# Fitting a nanobody to the strands of PqqD

The nanobody in this study covers a patch of strands and a short loop on coenzyme PQQ synthesis protein D (PqqD) from Chloracidobacterium. Much of that surface is hydrophobic, with isoleucine, leucine, valine and tyrosine side chains lying alongside charged arginine and glutamate.

Target sequence: MNRALIPKHVIVRSVADEAILLNLTTEHYYGLDSVAYSMLRQATSCPTLQDALAALLDEYEVEPERLQQDFNALLEQLQQANLIEIVPPDPVSSDSPPAAAPIS

Starting nanobody: QVQLVETGGGLVQPGGSLKLSCAASGSVLRILMMGWYRQAPGKQRELVATMIGDSRILSEDSVKGRFTISRDNAKNTVYLQMNSLKPEDTAVYYCNAVIKTDEVYEYWGQGTQVTVSS

Here is the predicted structure of the unmutated complex.
């Protein structure tokens, strides 16, 4: 019953349902298409990854097993690139701002 | 360090134009992103347009076709040409940049007010 967080070293810029992630440590850019960005938004905004998957199943007309496989594959790729952290649920929820936090 | 200095805000009638300018001063090694956000009263700050790396542009759908972002790399300056302005464009416009000096840091300007009213 985990959720995802976008760490401080990752900057997100999004328009038109797509996003660019910048890893400040590696200085590498990563592109997310509309489905991948929707998956990231749900994984970081929902209380749990199970809630995120449920929201995605309501949004997309695809087979549930296929969506679950794509969701898990994306999370693994993002985690391996140090673009997200998988953490326990936060019972006192506050929205993390998209990667706009000042770095000083 | 690096300081972002915005100019060009002001009061304009609907349908009018403004050009915003933001210069990065200081020890700039490389600009990774540079662009503009805006914040209207009572709303969250939102991306308007930003240049990613050397050429990729992200801009909000509501401003596409009306706002044009450009950059002068020799001056470490980004511009936002704002045409066909609407009352809903009224906001404080903030320059934002991700810049490598010795390390990579995100910087924000102090903001410039744009007011569109008849």
């Amino acid at each position: 019953m985990n959720r995802a967080l976008i760490p401080k070293h990752v900057i997100v810029r999004s328009v038109a349902d797509e996003a660019i992630l910048l890893n400040l440590t590696t200085e590498h850019y990563y592109g997310l298409d509309s489905v991948a960005y929707s998956m990231l938004r749900q994984a970081t905004s929902c209380p749990t990854l199970q809630d995120a998957l449920a929201a995605l199943l309501d949004e997309y007309e695809v087979e549930p097993e296929r969506l679950q496989q794509d969701f898990n594959a994306l999370l693994e790729q993002l985690q391996q690139a140090n673009l997200i952290e998988i953490v326990p649920p936060d019972p006192v929820s506050s929205d993390s701002p998209p990667a706009a936090a000042p770095i000083s | 360090q690096v300081q972002l200095v915005e100019t060009g805000g002001g009061l304009v009638q609907p349908g009018g134009s403004l050009k915003l300018s933001c210069a990065a001063s200081g020890s700039v090694l490389r600009i990774l992103m540079m662009g503009w956000y805006r914040q209207a009263p009572g709303k969250q700050r939102e991306l308007v347009a930003t240049m990613i790396g050397d050429s990729r542009i992200l801009s909000e759908d509501s401003v596409k076709g009306r706002f044009t972002i450009s950059r002068d790399n020799a001056k470490n300056t980004v511009y936002l040409q704002m045409n066909s302005l609407k009352p809903e464009d009224t906001a404080v416009y903030y320059c934002n940049a991700v810049i490598k000096t010795d390390e990579v840091y995100e910087y924000w300007g102090q903001g410039t007010q744009v007011t569109v009213s008849s």

All structures and binding effects here are computed, not measured. Residues are numbered sequentially along each chain, rather than by an antibody scheme.

At the start, the binder's L32, M33, I52, R56, L58 and V98 cover the hydrophobic surface. Its Y37, N96 and E106 make polar contacts with target R13, while its R30 and K100 form salt bridges with target E27. Each variant is built on, and compared with, the best design so far: the incumbent.

## Variant 1: L58P

L58P, in the CDR2 region, ranks worse. The leucine rests against target R13 and V15, and the proline variant cannot be placed reliably on the target. Proline restricts the backbone and lacks an amide hydrogen, so it may distort this segment. The starting design stays.

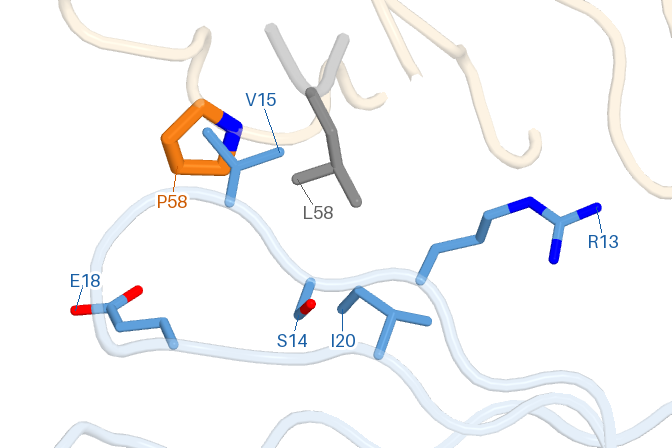
L58P beside target R13, V15 and I20, with the old side chain gray, the new one orange and target residues blue. Throughout, dashed lines are the polar contacts of just the one model drawn; the text goes by what most predictions agree on, which may be fewer bonds.

## Variant 2: V98F

V98F, in CDR3, is predicted to boost binding. Valine packs against target I11, whereas phenylalanine also reaches R13, L22 and L24. Elsewhere, binder R56 gains contact with target Y29, and binder L32 loses its backbone hydrogen bond to that residue. The ring probably fills hydrophobic space that valine leaves open. This becomes the incumbent.

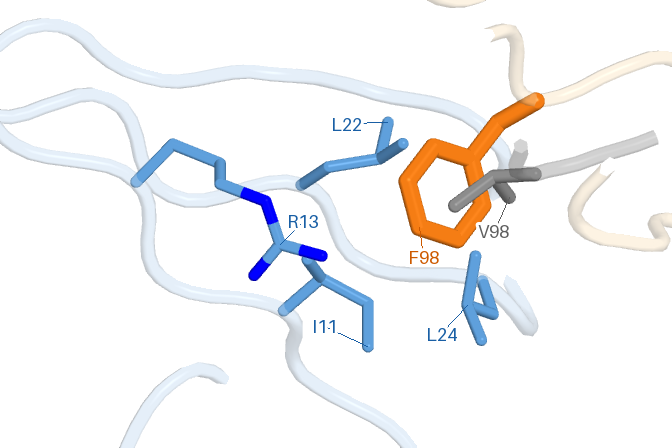
V98F among target I11, R13, L22 and L24.

## Variant 3: I52R + S55W + V104F

With I52R + S55W in CDR2 and V104F in CDR3, computed binding goes down sharply. In the incumbent, I52 lies against target I20 and Y29, S55 grazes Y29, and V104 meets target L24 and E27. The variant has no dependable pose and is dropped. Buried charge or added bulk could be responsible, but the mutations cannot be separated.

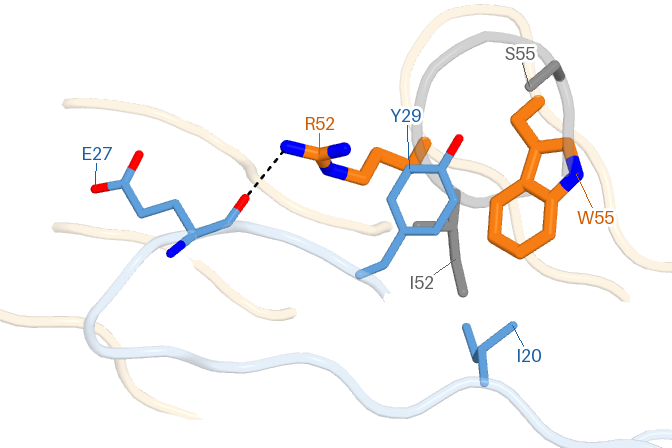
I52R and S55W near target I20, E27 and Y29.

## Variant 4: S59N

S59N, in CDR2, is predicted to be harmless, with no real gain. Serine and asparagine both only brush target V15, which suggests that neither polar side chain contributes much. The incumbent keeps serine.

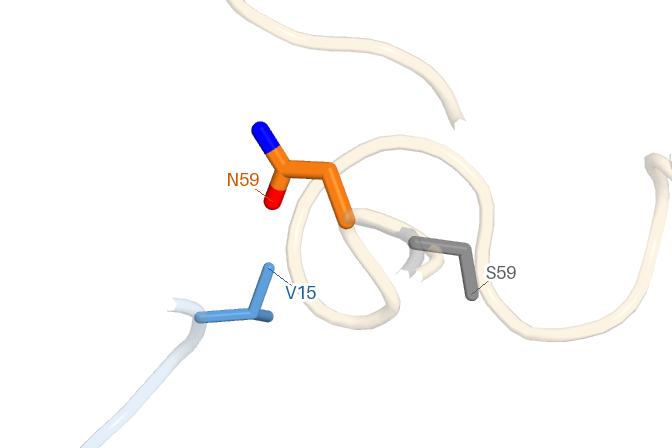
S59N beside target V15, with the old binder overlaid on the new pose.

## Variant 5: R30Y

The CDR1 mutation R30Y ranks about the same. Arginine's salt bridge to target E27 gives way to a tyrosine that hydrogen-bonds to the glutamate and leans against it. The trade appears even, so charge seems dispensable at this position. R30 is retained.

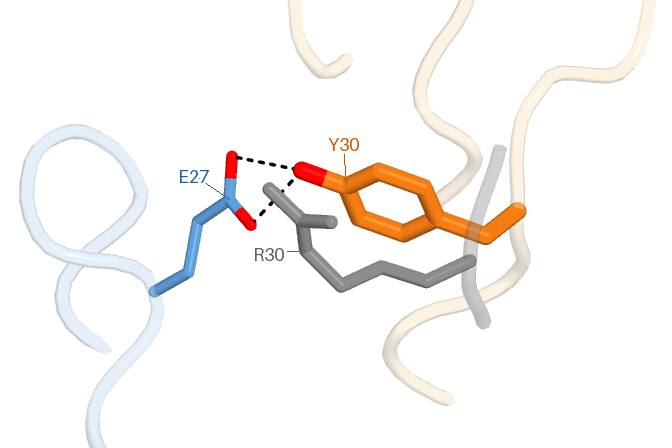
R30Y next to target E27.

## Variant 6: L32R

L32R, also in CDR1, is predicted to diminish binding greatly. Leucine contacts target L22 and E27, and with arginine no convincing complex emerges. Although the nearby glutamate could suit a positive charge, covering L22 with a nonpolar side chain probably matters more. Leucine stays.

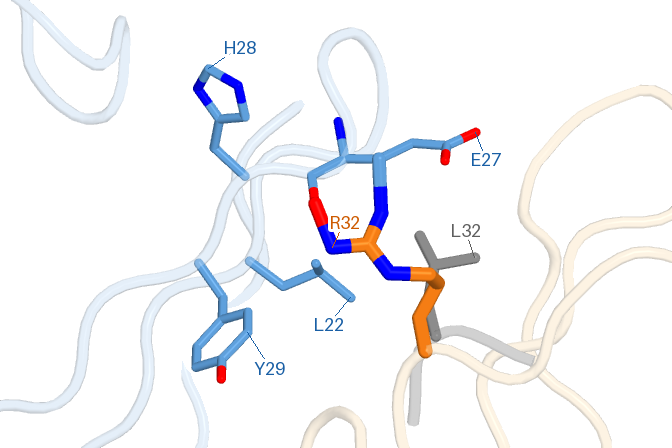
L32R with target L22, E27, H28 and Y29.

## Variant 7: M33E + L58W

M33E + L58W, spanning CDR1 and CDR2, ranks far worse. Beforehand, methionine sits against target R13 and L22, and leucine runs along target R13, S14 and V15. Afterward, the binder's placement is uncertain. Glutamate may be costly to bury beside L22, or tryptophan may crowd the strand. Neither is tested alone, and neither is kept.

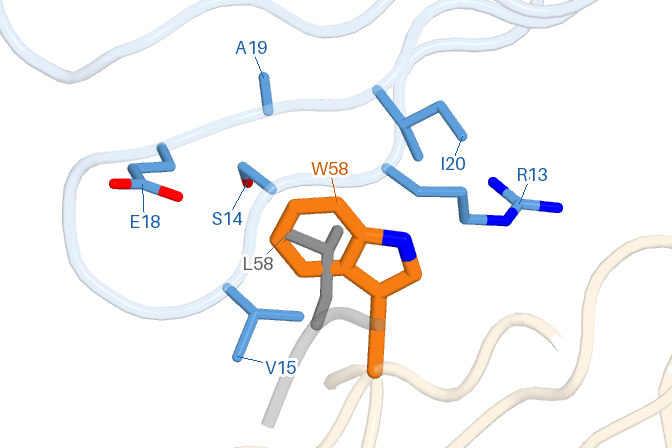
L58W beside target R13 to V15 and E18 to I20.

## Variant 8: S55N + L58I + F98A

Computed binding goes down with S55N + L58I + F98A. Binder N55 has no stable target contact, and I58 touches target V15 and I20 instead of the R13 to V15 stretch. A98 only skims target I11, L22 and L24, which the ring covers in the incumbent.

Nearby, binder M33 trades target L22 for I11, while binder Y37 and N96 gain contacts with target R13. Losing the ring is a plausible cause given V98F, though the other mutations may contribute. The incumbent stands.

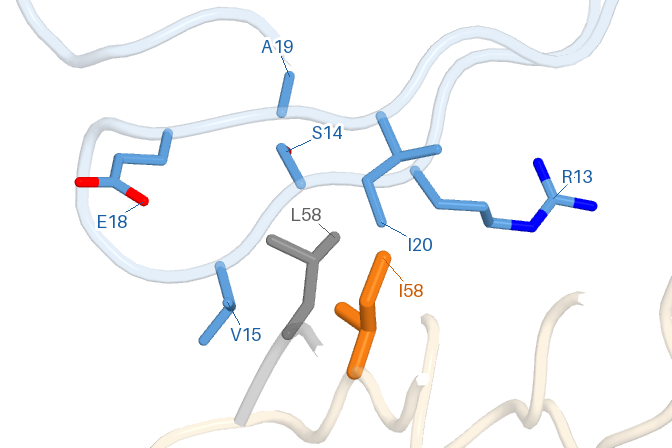
L58I near target R13, S14, V15 and I20.

## Variant 9: L32K + L58P + F98I

L32K + L58P + F98I is predicted to be very harmful. It alters the binder residues covering target L22, the R13 to V15 stretch and the area around I11, and leaves no trustworthy pose. Charge at 32, proline at 58 and a smaller side chain at 98 all echo earlier setbacks, but their shares are unknown. None carries forward.

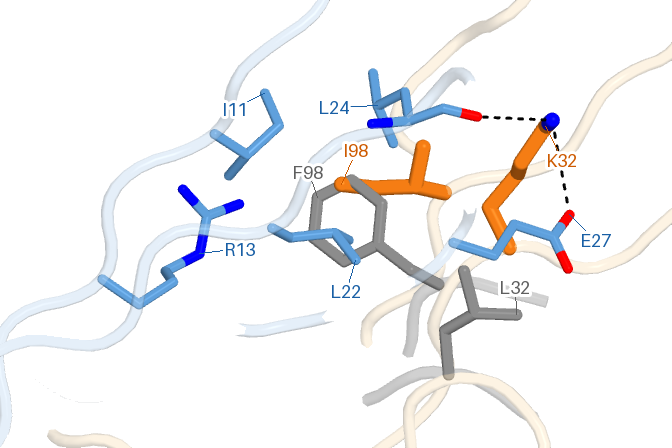
F98I and L32K with target I11, R13, L22, L24 and E27.

## Variant 10: I52V + R56Y

I52V + R56Y, both in CDR2, ranks better. Valine preserves isoleucine's contacts with target I20 and Y29. Tyrosine, like the arginine it replaces, touches both of those residues, and it also extends to target G31. Binder L58 loses contact with target R13.

Glycine leaves a strand's backbone exposed, which may suit a flat ring, although this result alone cannot divide the credit. The double mutant becomes the incumbent.

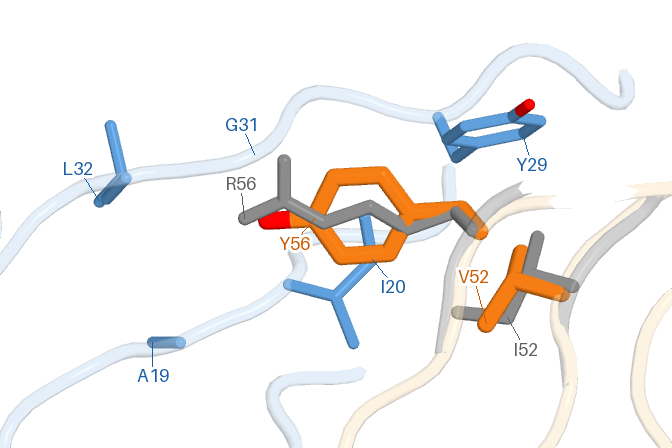
I52V + R56Y near target A19, I20, Y29, G31 and L32, with the old binder overlaid on the new pose.

## Variant 11: S55G + S59G + K100R

With S55G + S59G in CDR2 and K100R in CDR3, computed binding goes up. Binder position 55 still lacks a lasting contact, 59 still grazes target V15, and arginine inherits lysine's salt bridge to target E27. Binder L58 picks up packing against target R13 and S14.

The glycines may let CDR2 settle, or arginine's broader charged group may pair better with glutamate. The contacts do not decide between these ideas. All three mutations enter the incumbent.

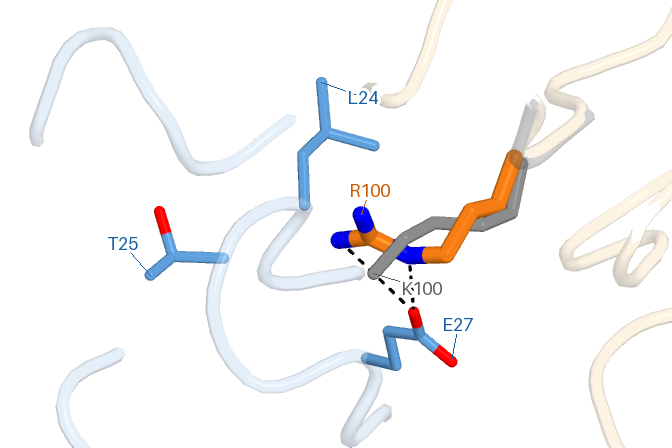
K100R beside target L24, T25 and E27.

## Variant 12: R100P

R100P is predicted to diminish binding. Proline cannot form the salt bridge and hardly reaches target E27. New contacts, from binder D54 to target Y29 and binder Y105 to target L24, apparently fail to offset the lost charge pair or a more constrained CDR3. Arginine stays.

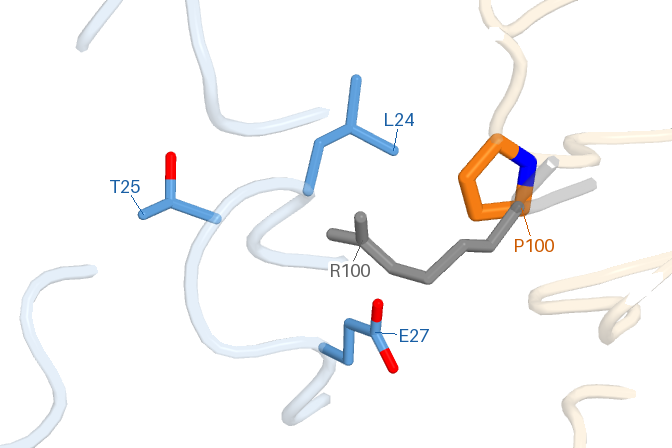
R100P beside target L24, T25 and E27.

## Variant 13: Y56R

Y56R, which restores the starting residue, ranks far worse. Arginine holds on to target I20 but gives up Y29 and G31. Binder L58 also loses target A19 and binder F98 loses target L24, while binder E60 gains target V15.

Because V52 is still present, this reversal suggests that tyrosine is the helpful part of I52V + R56Y. Y56 is retained.

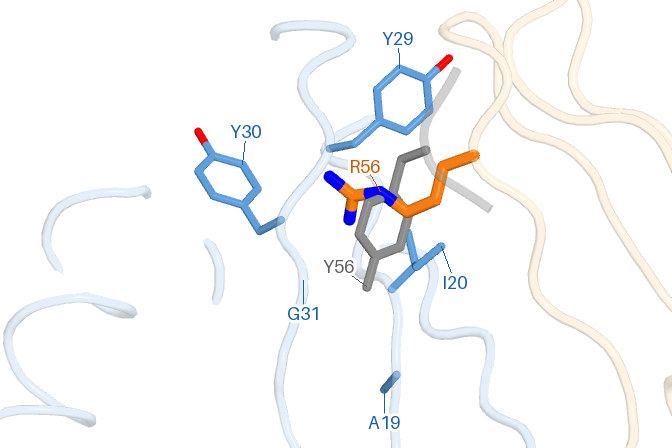
Y56R with target A19, I20, Y29, Y30 and G31.

## Variant 14: Y56L

Y56L leaves computed binding roughly unchanged. Leucine covers target I20 and Y29 without reaching G31. Meanwhile, binder M33 gains target I20, and binder D54 forms a backbone hydrogen bond with target Y29. Neither a ring nor the G31 contact seems essential, so uncharged, hydrophobic coverage is the likelier requirement. The incumbent is unchanged.

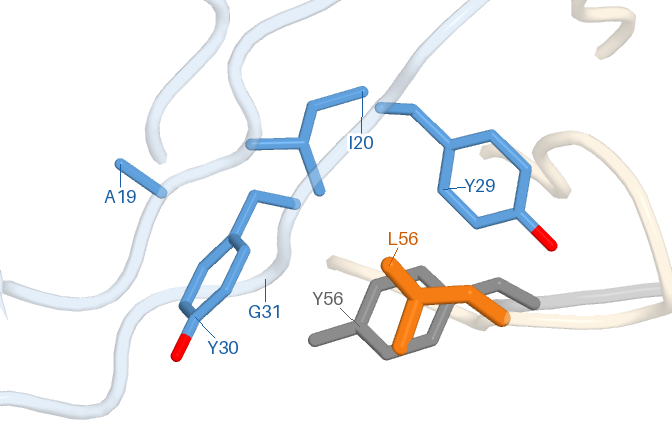
Y56L with target A19, I20, Y29, Y30 and G31.

## Variant 15: Y56F

Y56F is predicted to be harmless, ranking level with the incumbent. Phenylalanine meets target I20, Y29 and G31 just as tyrosine does, implying that the hydroxyl adds little. Tyrosine remains.

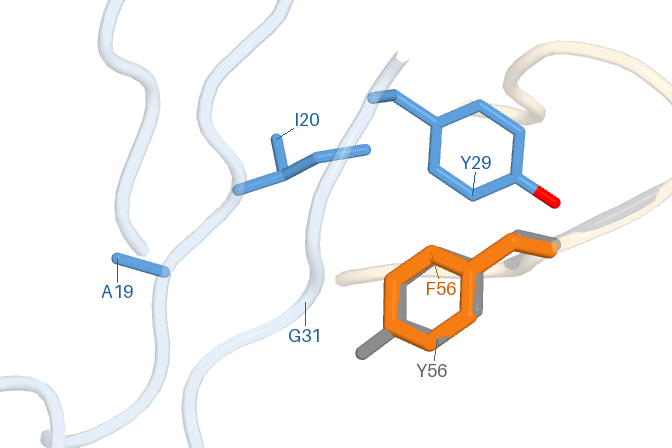
Y56F near target A19, I20, Y29 and G31.

## Variant 16: D54R

D54R, a charge reversal in CDR2, ranks about the same. Both side chains make only glancing contact with target Y29, so charge here probably has little influence on the interface. The mutation is not adopted.

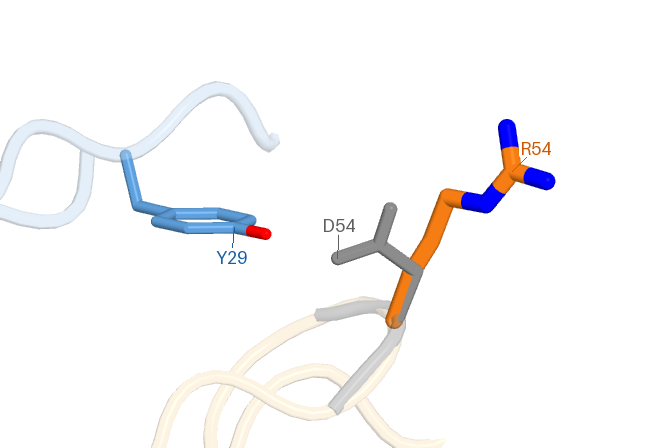
D54R next to target Y29.

## The resulting design

The best design overall is variant 11, which carries I52V + S55G + R56Y + S59G + V98F + K100R. It ranks far better than the starting nanobody, and its interface is predicted with moderate confidence.

Final sequence: QVQLVETGGGLVQPGGSLKLSCAASGSVLRILMMGWYRQAPGKQRELVATMVGDGYILGEDSVKGRFTISRDNAKNTVYLQMNSLKPEDTAVYYCNAFIRTDEVYEYWGQGTQVTVSS

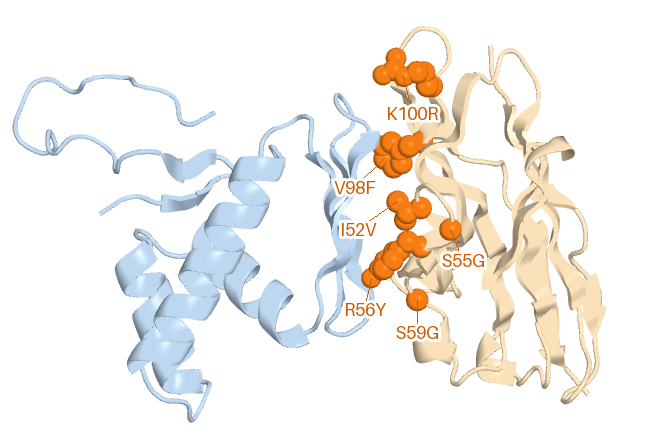
The final complex, with PqqD pale blue, the nanobody pale orange and side chains that differ from the start as orange spheres.

## What PqqD wants from a binder

The predictions favor hydrophobic coverage of the strands. At binder position 98, phenylalanine does better than valine over target I11, R13 and L24. At binder position 56, tyrosine, phenylalanine and leucine serve about equally against target I20 and Y29, with binder V52 alongside. Leucine is the best residue tried at binder position 32, beside target L22, and at 58, along target R13 to V15 and E18 to I20.

The favored design also gives the target's charges partners. Binder E106 and Y37 engage target R13, though neither is varied here. Binder R100 and R30 pair with target E27, and tyrosine can stand in at 30. Binder positions 54 and 59 lie at the margin and tolerate the substitutions tried.

The predictions argue against arginine at binder positions 32 and 56, and against proline at 58 and 100. With less certainty, because the evidence comes from combined mutations, they also discourage charge at 33 or 52, bulky aromatics at 55, 58 or 104, and shrinking F98 to alanine or isoleucine.